Side-chain replacements in a minibinder against an LprI-like domain

A glycine lay exposed on one helix of the site, leaving a patch of bare backbone among larger side chains. The target was a lysozyme inhibitor LprI-like N-terminal domain-containing protein from Pseudomonadota, and the starting design was a 66-residue minibinder.

Target sequence: MKSLPPALALLAIATLAQAQEPTYNPAYAACMDKAGGVTAGMIDCIGTELATQDRRLNAAYRTLGQNLTPERRQRLQRTQRLWLQYRDANCDFYADPDGGSLARVAANECVLRETTERAAELERLR

Starting binder: MKKLTKTQKKVLRFFAEGLVENGLDEDFDEEARIYFSAPWWYLKNNGISKEQVIKEAKKIIKEIKK

Structure prediction before any mutation:
Amino acid sequence: MKSLPPALALLAIATLAQAQEPTYNPAYAACMDKAGGVTAGMIDCIGTELATQDRRLNAAYRTLGQNLTPERRQRLQRTQRLWLQYRDANCDFYADPDGGSLARVAANECVLRETTERAAELERLR
Amino acid sequence: MKKLTKTQKKVLRFFAEGLVENGLDEDFDEEARIYFSAPWWYLKNNGISKEQVIKEAKKIIKEIKK
Repeated sequence: MKSLPPALALLAIATLAQAQEPTYNPAYAACMDKAGGVTAGMIDCIGTELATQDRRLNAAYRTLGQNLTPERRQRLQRTQRLWLQYRDANCDFYADPDGGSLARVAANECVLRETTERAAELERLR
Repeated sequence: MKKLTKTQKKVLRFFAEGLVENGLDEDFDEEARIYFSAPWWYLKNNGISKEQVIKEAKKIIKEIKK
């Protein structure tokens, strides 16, 4: 019986390299590049990605709730409602009326970021 | 009212479909809406009214019922 070289260590390294998911779909970055810093185009890009991430959030929330007792599901619902109020209030703070188009972009990016991060958080709790 | 962009039309339709799917008979209270809250924020930020959303939802219901 000849010695077999251990190749299994390479598989462990490959799995670690896959741990970093992009925050958004690659199409978002391409869209923002094409917008070239134009506010209306950037807000459109955000809107498209926001629909994707909201769908992800809805799926994560629904899936997590399906595995809970009714009492814990009710607590999840209350927590989610508080998070929604926080997100909207926090991102509305970014919408400085004196900040012009950059403030509007920042507010839209805030909602996209918060929604995306919450979806990931709920996915980890499943 | 200004013409909606392609993206705004898609987000409006997406949100309205969600309302229909989750029962339009339920309270459409904006502050308690767990599903599709980010699309609703976006629509409001772009000047799209609750009336426009309800109109789109009723249009979807009519399409389903024939």

All structures here were predicted, and each verdict on binding was computed from the modelled interface rather than measured.

That glycine, target G47, was initially covered by binder T7 from helix 1 and Y42 from helix 2. Binder F14 rested on target A51 and R55, while binder W41 lay against target D88, A107, N108 and V111 and hydrogen-bonded to D92. Each trial made replacements in the best binder so far, called the baseline.

Trial 1. I34H with A38W was inferior by the score. Binder I34 had rested against target Y61, Q77, R81 and L84, and binder A38 against L50 and D54. The variant could not be placed reliably, so its contacts were uncertain. Tryptophan may have been too large for the alanine's space, but the histidine could also have been responsible.

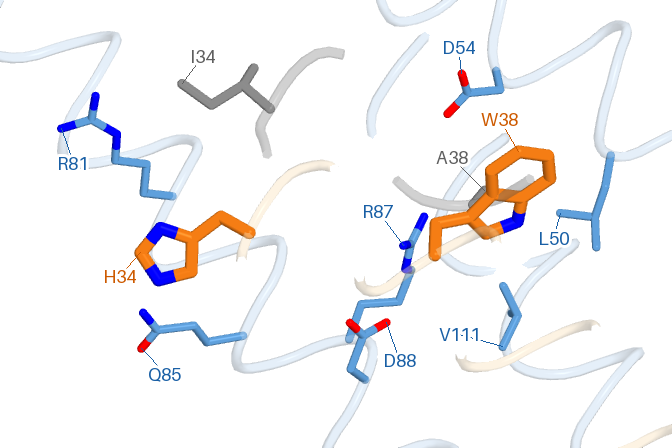
A38W and I34H near target L50, D54, R81 and R87, with old side chains gray, new ones orange and target residues blue. Dashes in these pictures mark polar contacts in a single prediction; a bond that most other predictions lack is treated as absent in the text.

Trial 2. A32Q and W41R were expected to reduce affinity. Binder A32 had no regular partner, whereas W41 had a broad footprint extending from target D88 to V111. Losing the indole seemed the likelier cause, although the model again gave no trustworthy binding position.

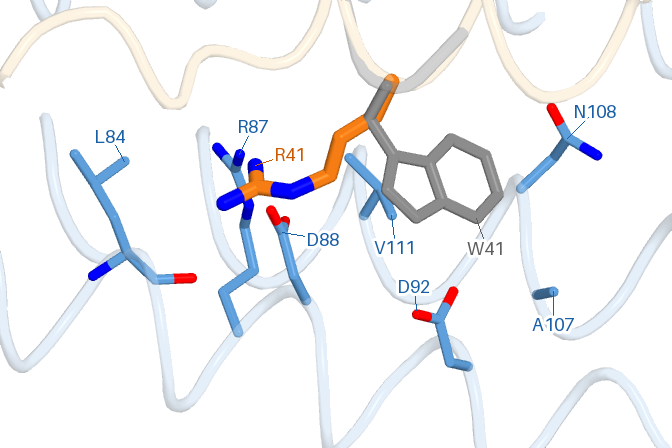
W41R, with the variant laid onto the earlier design's pose, near target D88, D92, A107, N108 and V111.

Trial 3. V11I with L24Y was superior by the score and became the baseline. Valine had only grazed target G47, while isoleucine packed against it, plausibly because its extra carbon reached the exposed backbone. Binder position 24, in a loop, made no lasting contact either way. Some contacts disappeared, including binder T7 with target G47 and binder Y42 with target L50, and neither replacement was tested alone.

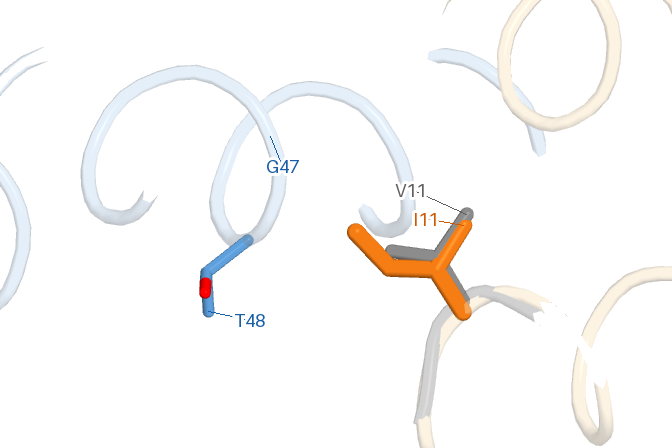
V11I beside target G47 and T48.

Trial 4. Y42F and L43F were expected to enhance affinity, and both were carried forward. Binder F42 kept the tyrosine's contacts with target I43 and G47 and added L50, a nonpolar surface suited to a plain phenyl ring. Binder S37 also settled against target L84. Binder position 43 stayed off the interface, so any contribution from it was presumably indirect.

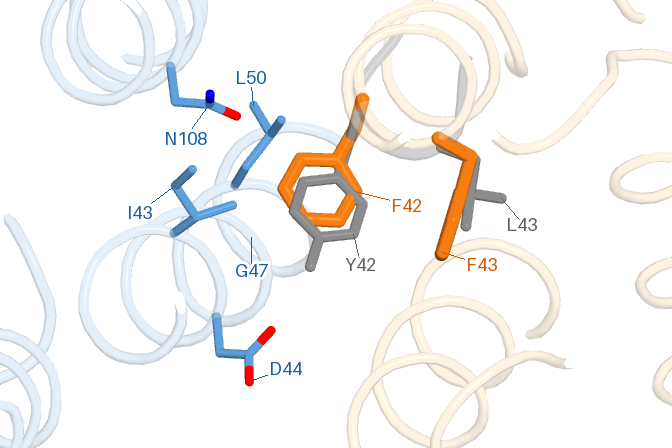
Y42F and L43F with target I43, G47 and L50.

Trial 5. The score rated T7N with I11H inferior. Binder N7 formed a hydrogen bond to target D44, where threonine had simply packed, and H11 kept target G47 while trading D44 for packing and a hydrogen bond with T48. Polar groups must shed water to make such bonds, which may be why the exchange did not pay.

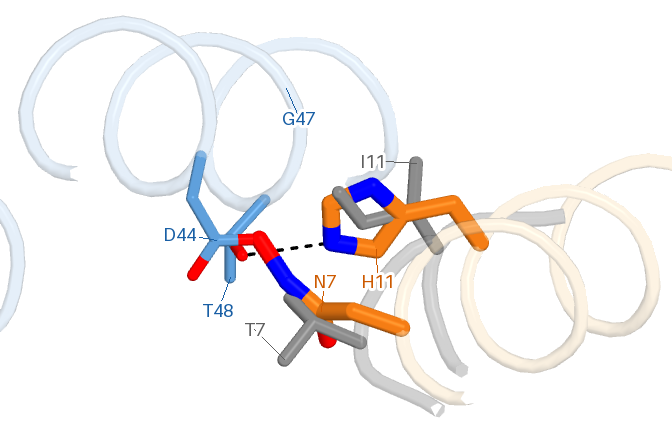
I11H and T7N facing target D44, G47 and T48.

Trial 6. F15L with E21D was expected to reduce affinity greatly. In the baseline, binder F15 covered target L50, A51 and D54, but leucine only brushed D54. Binder D21 preserved the glutamate's salt bridge to target R55 and its backbone hydrogen bond with R62. The missing ring was therefore the more likely cause, and binder F42 also slipped off target L50.

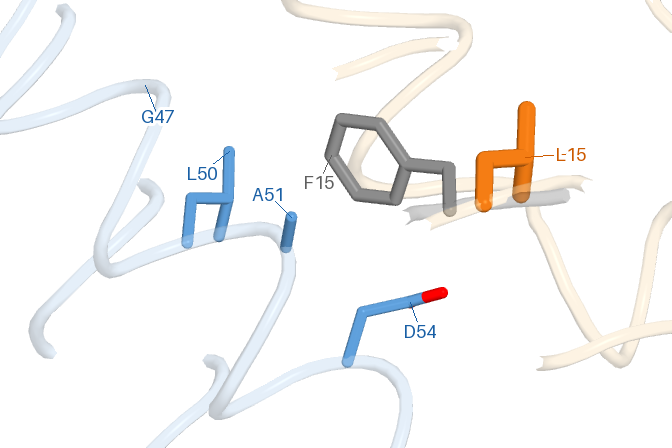
F15L over target G47, L50, A51 and D54.

Trial 7. I34G and F42Q proved far inferior by the score. Glycine reduced a broad contact with target Y61, Q77, Q80, R81 and L84 to a faint touch on L84. Glutamine hydrogen-bonded to the backbone of target G47 but gave up I43 and L50. Both replacements removed nonpolar surface, and new contacts from binder N22 to target N58 and A59 apparently could not compensate.

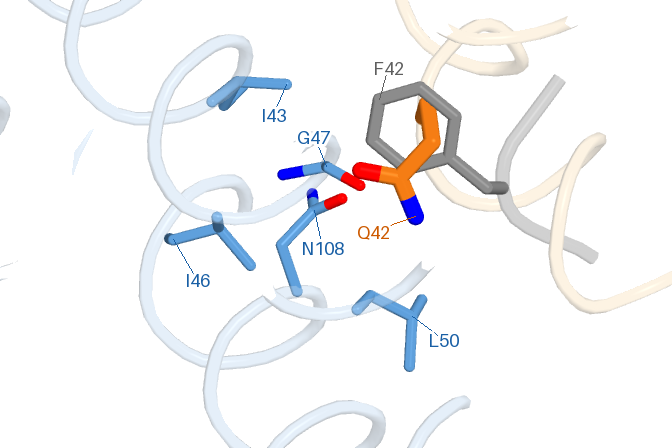
F42Q beside target I43, G47 and L50.

Trial 8. For E17D with N45V, a large reduction in affinity was expected. Binder E17 had formed a salt bridge with target R55, which aspartate, one methylene shorter, scarcely reached. Binder N45 hydrogen-bonded to target N108 in this baseline, whereas valine, with no polar side-chain group, merely skimmed R104 and N108. Either loss could have mattered.

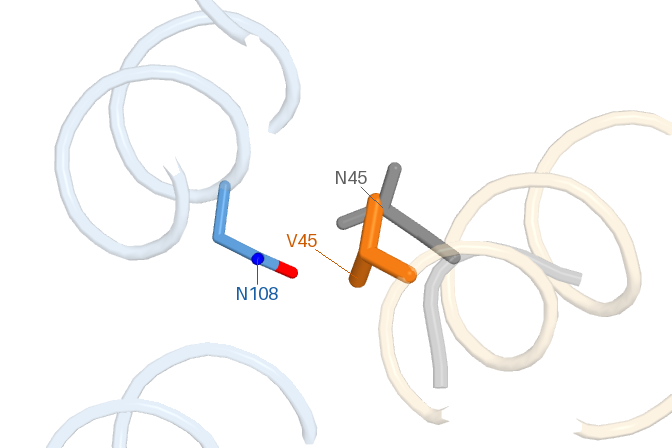
N45V next to target N108.

Trial 9. F15V with N45L was far inferior by the score. Valine kept only a glancing contact with target A51 where the ring had spanned L50, A51 and D54, and leucine could not reproduce the hydrogen bond to target N108. Binder W41 also lost its bond to target D92. Positions 15 and 45 had both featured in earlier large losses, and their effects remained entangled.

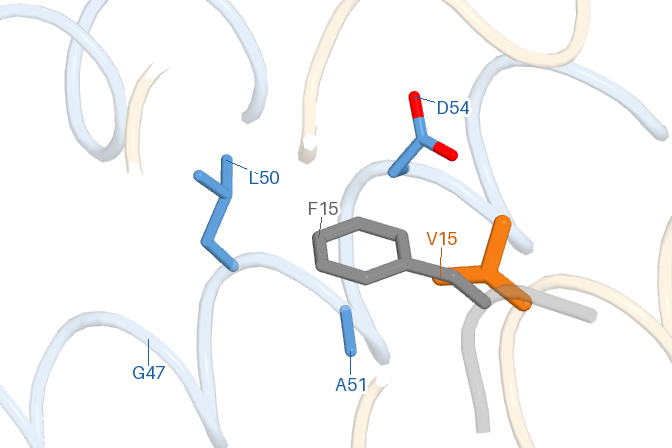
F15V with target G47, L50, A51 and D54.

Trial 10. T7H together with F42L was expected to reduce affinity. Histidine hydrogen-bonded to target D44, while leucine held target G47 and L50 but missed I43. Hydrogen bonds from binder Y35, S37 and W41 to target N58, R87 and D92, respectively, also disappeared, suggesting that helix 2 sat less snugly.

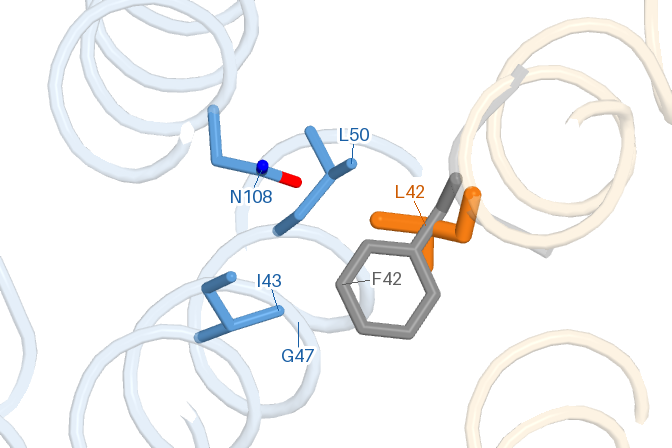
F42L near target I43, G47 and L50.

Trial 11. E31W with W41R came out far inferior by the score. Binder position 31 lost its marginal contact with target R81. Arginine made salt bridges with target D88 and D92 but abandoned C91, A107, N108 and V111. Despite its acidic residues, this patch seemed to favor a ring covering its nonpolar part over a complementary charge, consistent with trial 2.

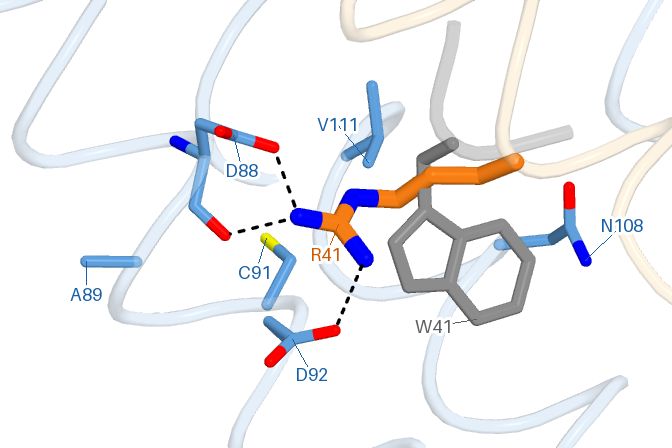
W41R, with the old binder laid onto the new pose, near target D88, C91, D92, N108 and V111.

Trial 12. F14L and W40F were expected to enhance affinity greatly, and the pair entered the baseline. Binder F14 had by then touched only target A51, whereas leucine packed against T48 and A51 and made a backbone hydrogen bond with R55. Binder E21, N22 and E31 gained contacts with target R55, N58 and Q77, respectively, though I34 left target Y61 and L84. Leucine may have let helix 1 seat better, but an indirect effect of position 40, which had no stable contact, was also possible.

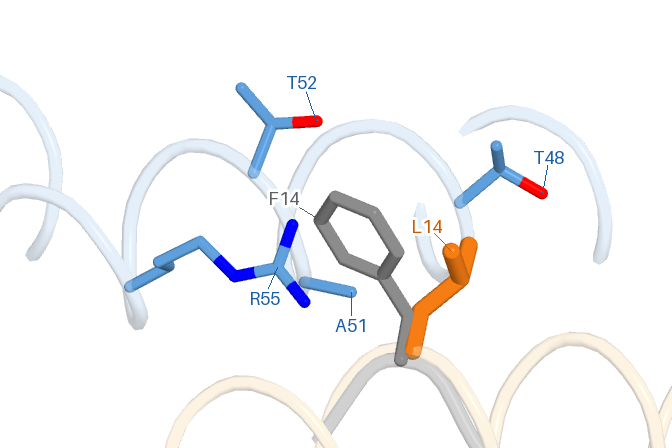
F14L among target T48, A51, T52 and R55.

Trial 13. By the score, I11L with I34P was far inferior. Leucine stayed on target G47 and exchanged D44 for T48, while binder position 34 moved from target R81 to Y61. Proline lacks the amide hydrogen a helix normally uses and may have distorted helix 2, which would fit the loss of the bond between binder E31 and target Q77.

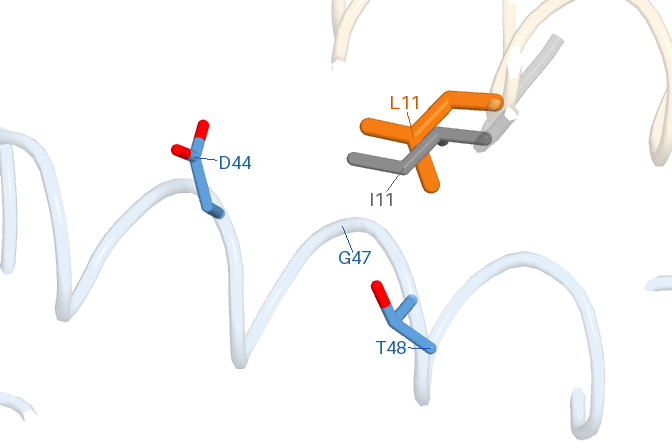
I11L facing target D44, G47 and T48.

Trial 14. I11V and F42Y left the expected affinity about unchanged, and the baseline was kept. Valine retained target G47 but lost D44. Tyrosine preserved the packing on target I43, G47 and L50 and added a hydrogen bond to the I43 backbone. Both restored starting residues, so either these differences mattered little in this background or they offset each other.

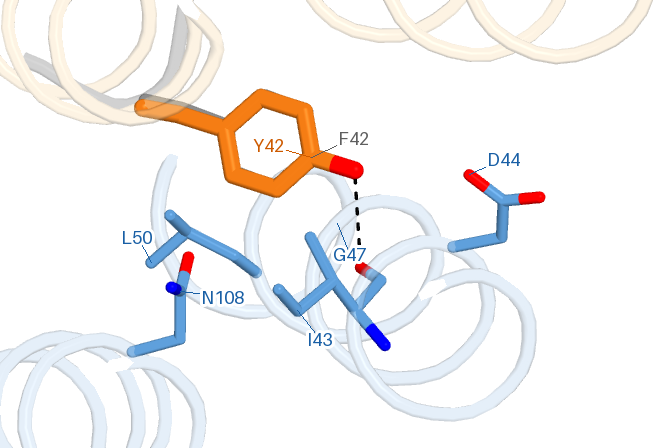
F42Y alongside target I43, G47 and L50.

Trial 15. E30Q with W41Y was roughly level by the score and was not adopted. Binder position 30 remained without a partner. Tyrosine lay against target D88, C91, D92, A107 and V111, hydrogen-bonding to D92 and to the backbone of C91 and D92. An aromatic ring bearing a hydrogen-bond donor seemed able to do the indole's job.

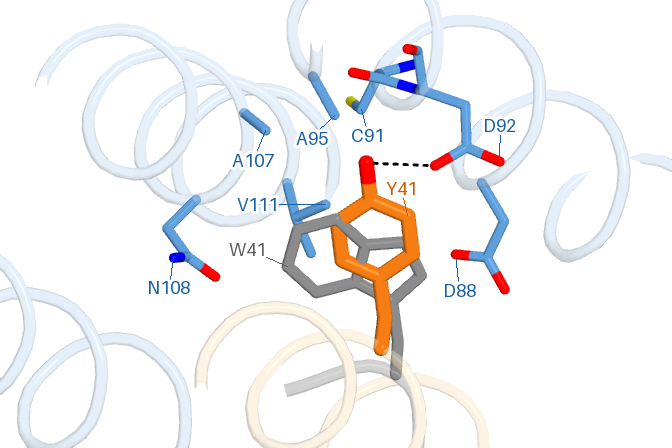
W41Y among target D88, C91, D92, A107 and V111.

Trial 16. A38G with F42I was expected to reduce affinity sharply. Without the alanine methyl, binder position 38 lost target D54 and hardly met L50 or R87. Isoleucine kept target G47 and L50 but missed I43, as leucine and glutamine had. Thinner packing offered one explanation, and glycine's tendency to loosen helices another.

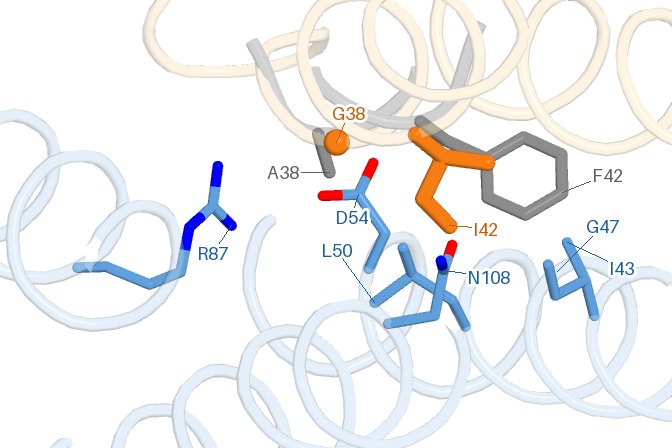
F42I and A38G with target I43, G47, L50, D54 and R87.

Trial 17. F15W with E17P was far inferior by the score. Tryptophan kept the contacts with target L50, A51 and D54 and added a hydrogen bond to D54. Proline lost the salt bridge to target R55, and binder E21 lost its bridge too. This pointed toward the proline within helix 1, without establishing that tryptophan was harmless.

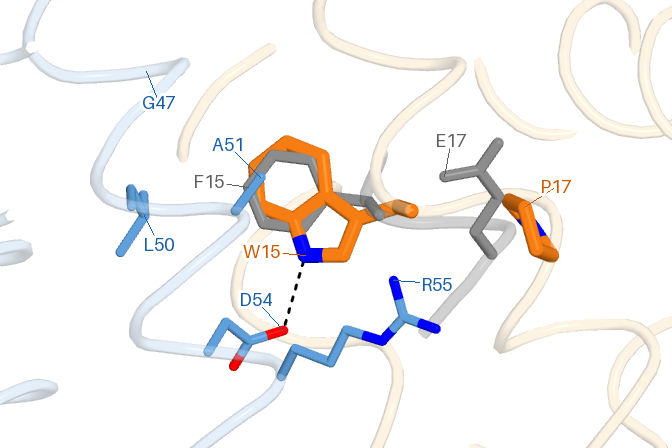
F15W and E17P near target L50, A51, D54 and R55.

Trial 18. I11V and L14F were expected to reduce affinity. Valine again lost target D44, and phenylalanine touched target T48 and A51 but lacked the backbone hydrogen bond with R55. Since I11V had been tolerated in trial 14, albeit with a different companion, the comparison suggested a preference for leucine at binder position 14.

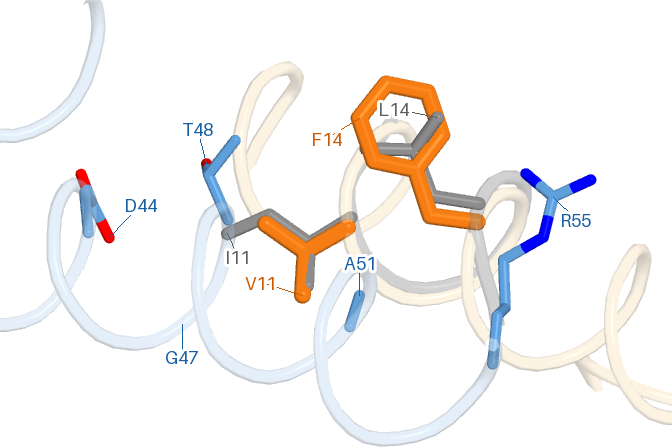
L14F and I11V along target D44, G47, T48, A51 and R55.

Trial 19. A16V with Y35A was about equal by the score, so the baseline stood. Binder position 16 made no consistent contact in either form. Alanine gave up the tyrosine's packing on target N58 and Y61 and its backbone hydrogen bond with N58, and binder S37 lost its bond to target R87. The contacts did not explain why this cost so little.

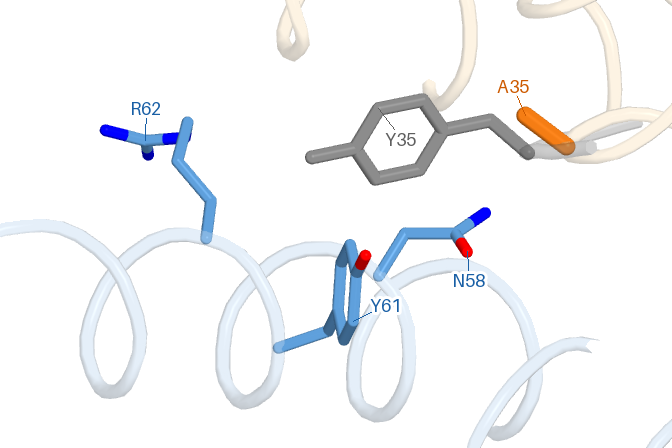
Y35A beside target N58, Y61 and R62.

The best design overall was that of trial 12, carrying V11I, F14L, L24Y, W40F, Y42F and L43F. It was far superior to the start by the score, and its interface was predicted with confidence.

Final binder: MKKLTKTQKKILRLFAEGLVENGYDEDFDEEARIYFSAPFWFFKNNGISKEQVIKEAKKIIKEIKK

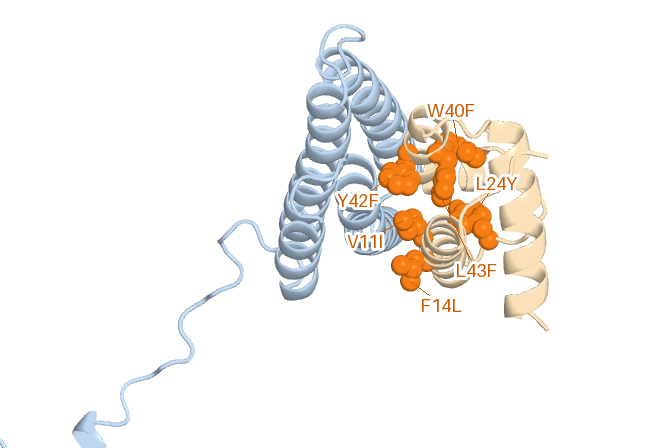
The final complex, with the target pale blue, the binder pale orange and side chains that differ from the start as orange spheres.

Because replacements came in pairs, the preferences at single positions remained inferences. On binder helix 1, the predictions favored a nonpolar stripe along target G47, T48, L50 and A51: isoleucine or perhaps valine at 11, leucine at 14 and phenylalanine at 15. Beside it they favored acidic residues reaching target R55, with the full length of glutamate at 17.

On binder helix 2, the predictions favored isoleucine at 34 near target R81, and alanine at 38 against target L50 and D54. Position 41 suited tryptophan or tyrosine, covering target A107 and V111 while bonding to D92, and position 42 suited phenylalanine or tyrosine, spanning target I43, G47 and L50. Asparagine was worth keeping at binder 45, although its bond to target N108 was absent from the final model. The predictions disfavored designs that put glycine or proline into these helices, added great bulk at 38, or gave up the aromatic rings at 15, 41 or 42, even in exchange for new hydrogen bonds or salt bridges.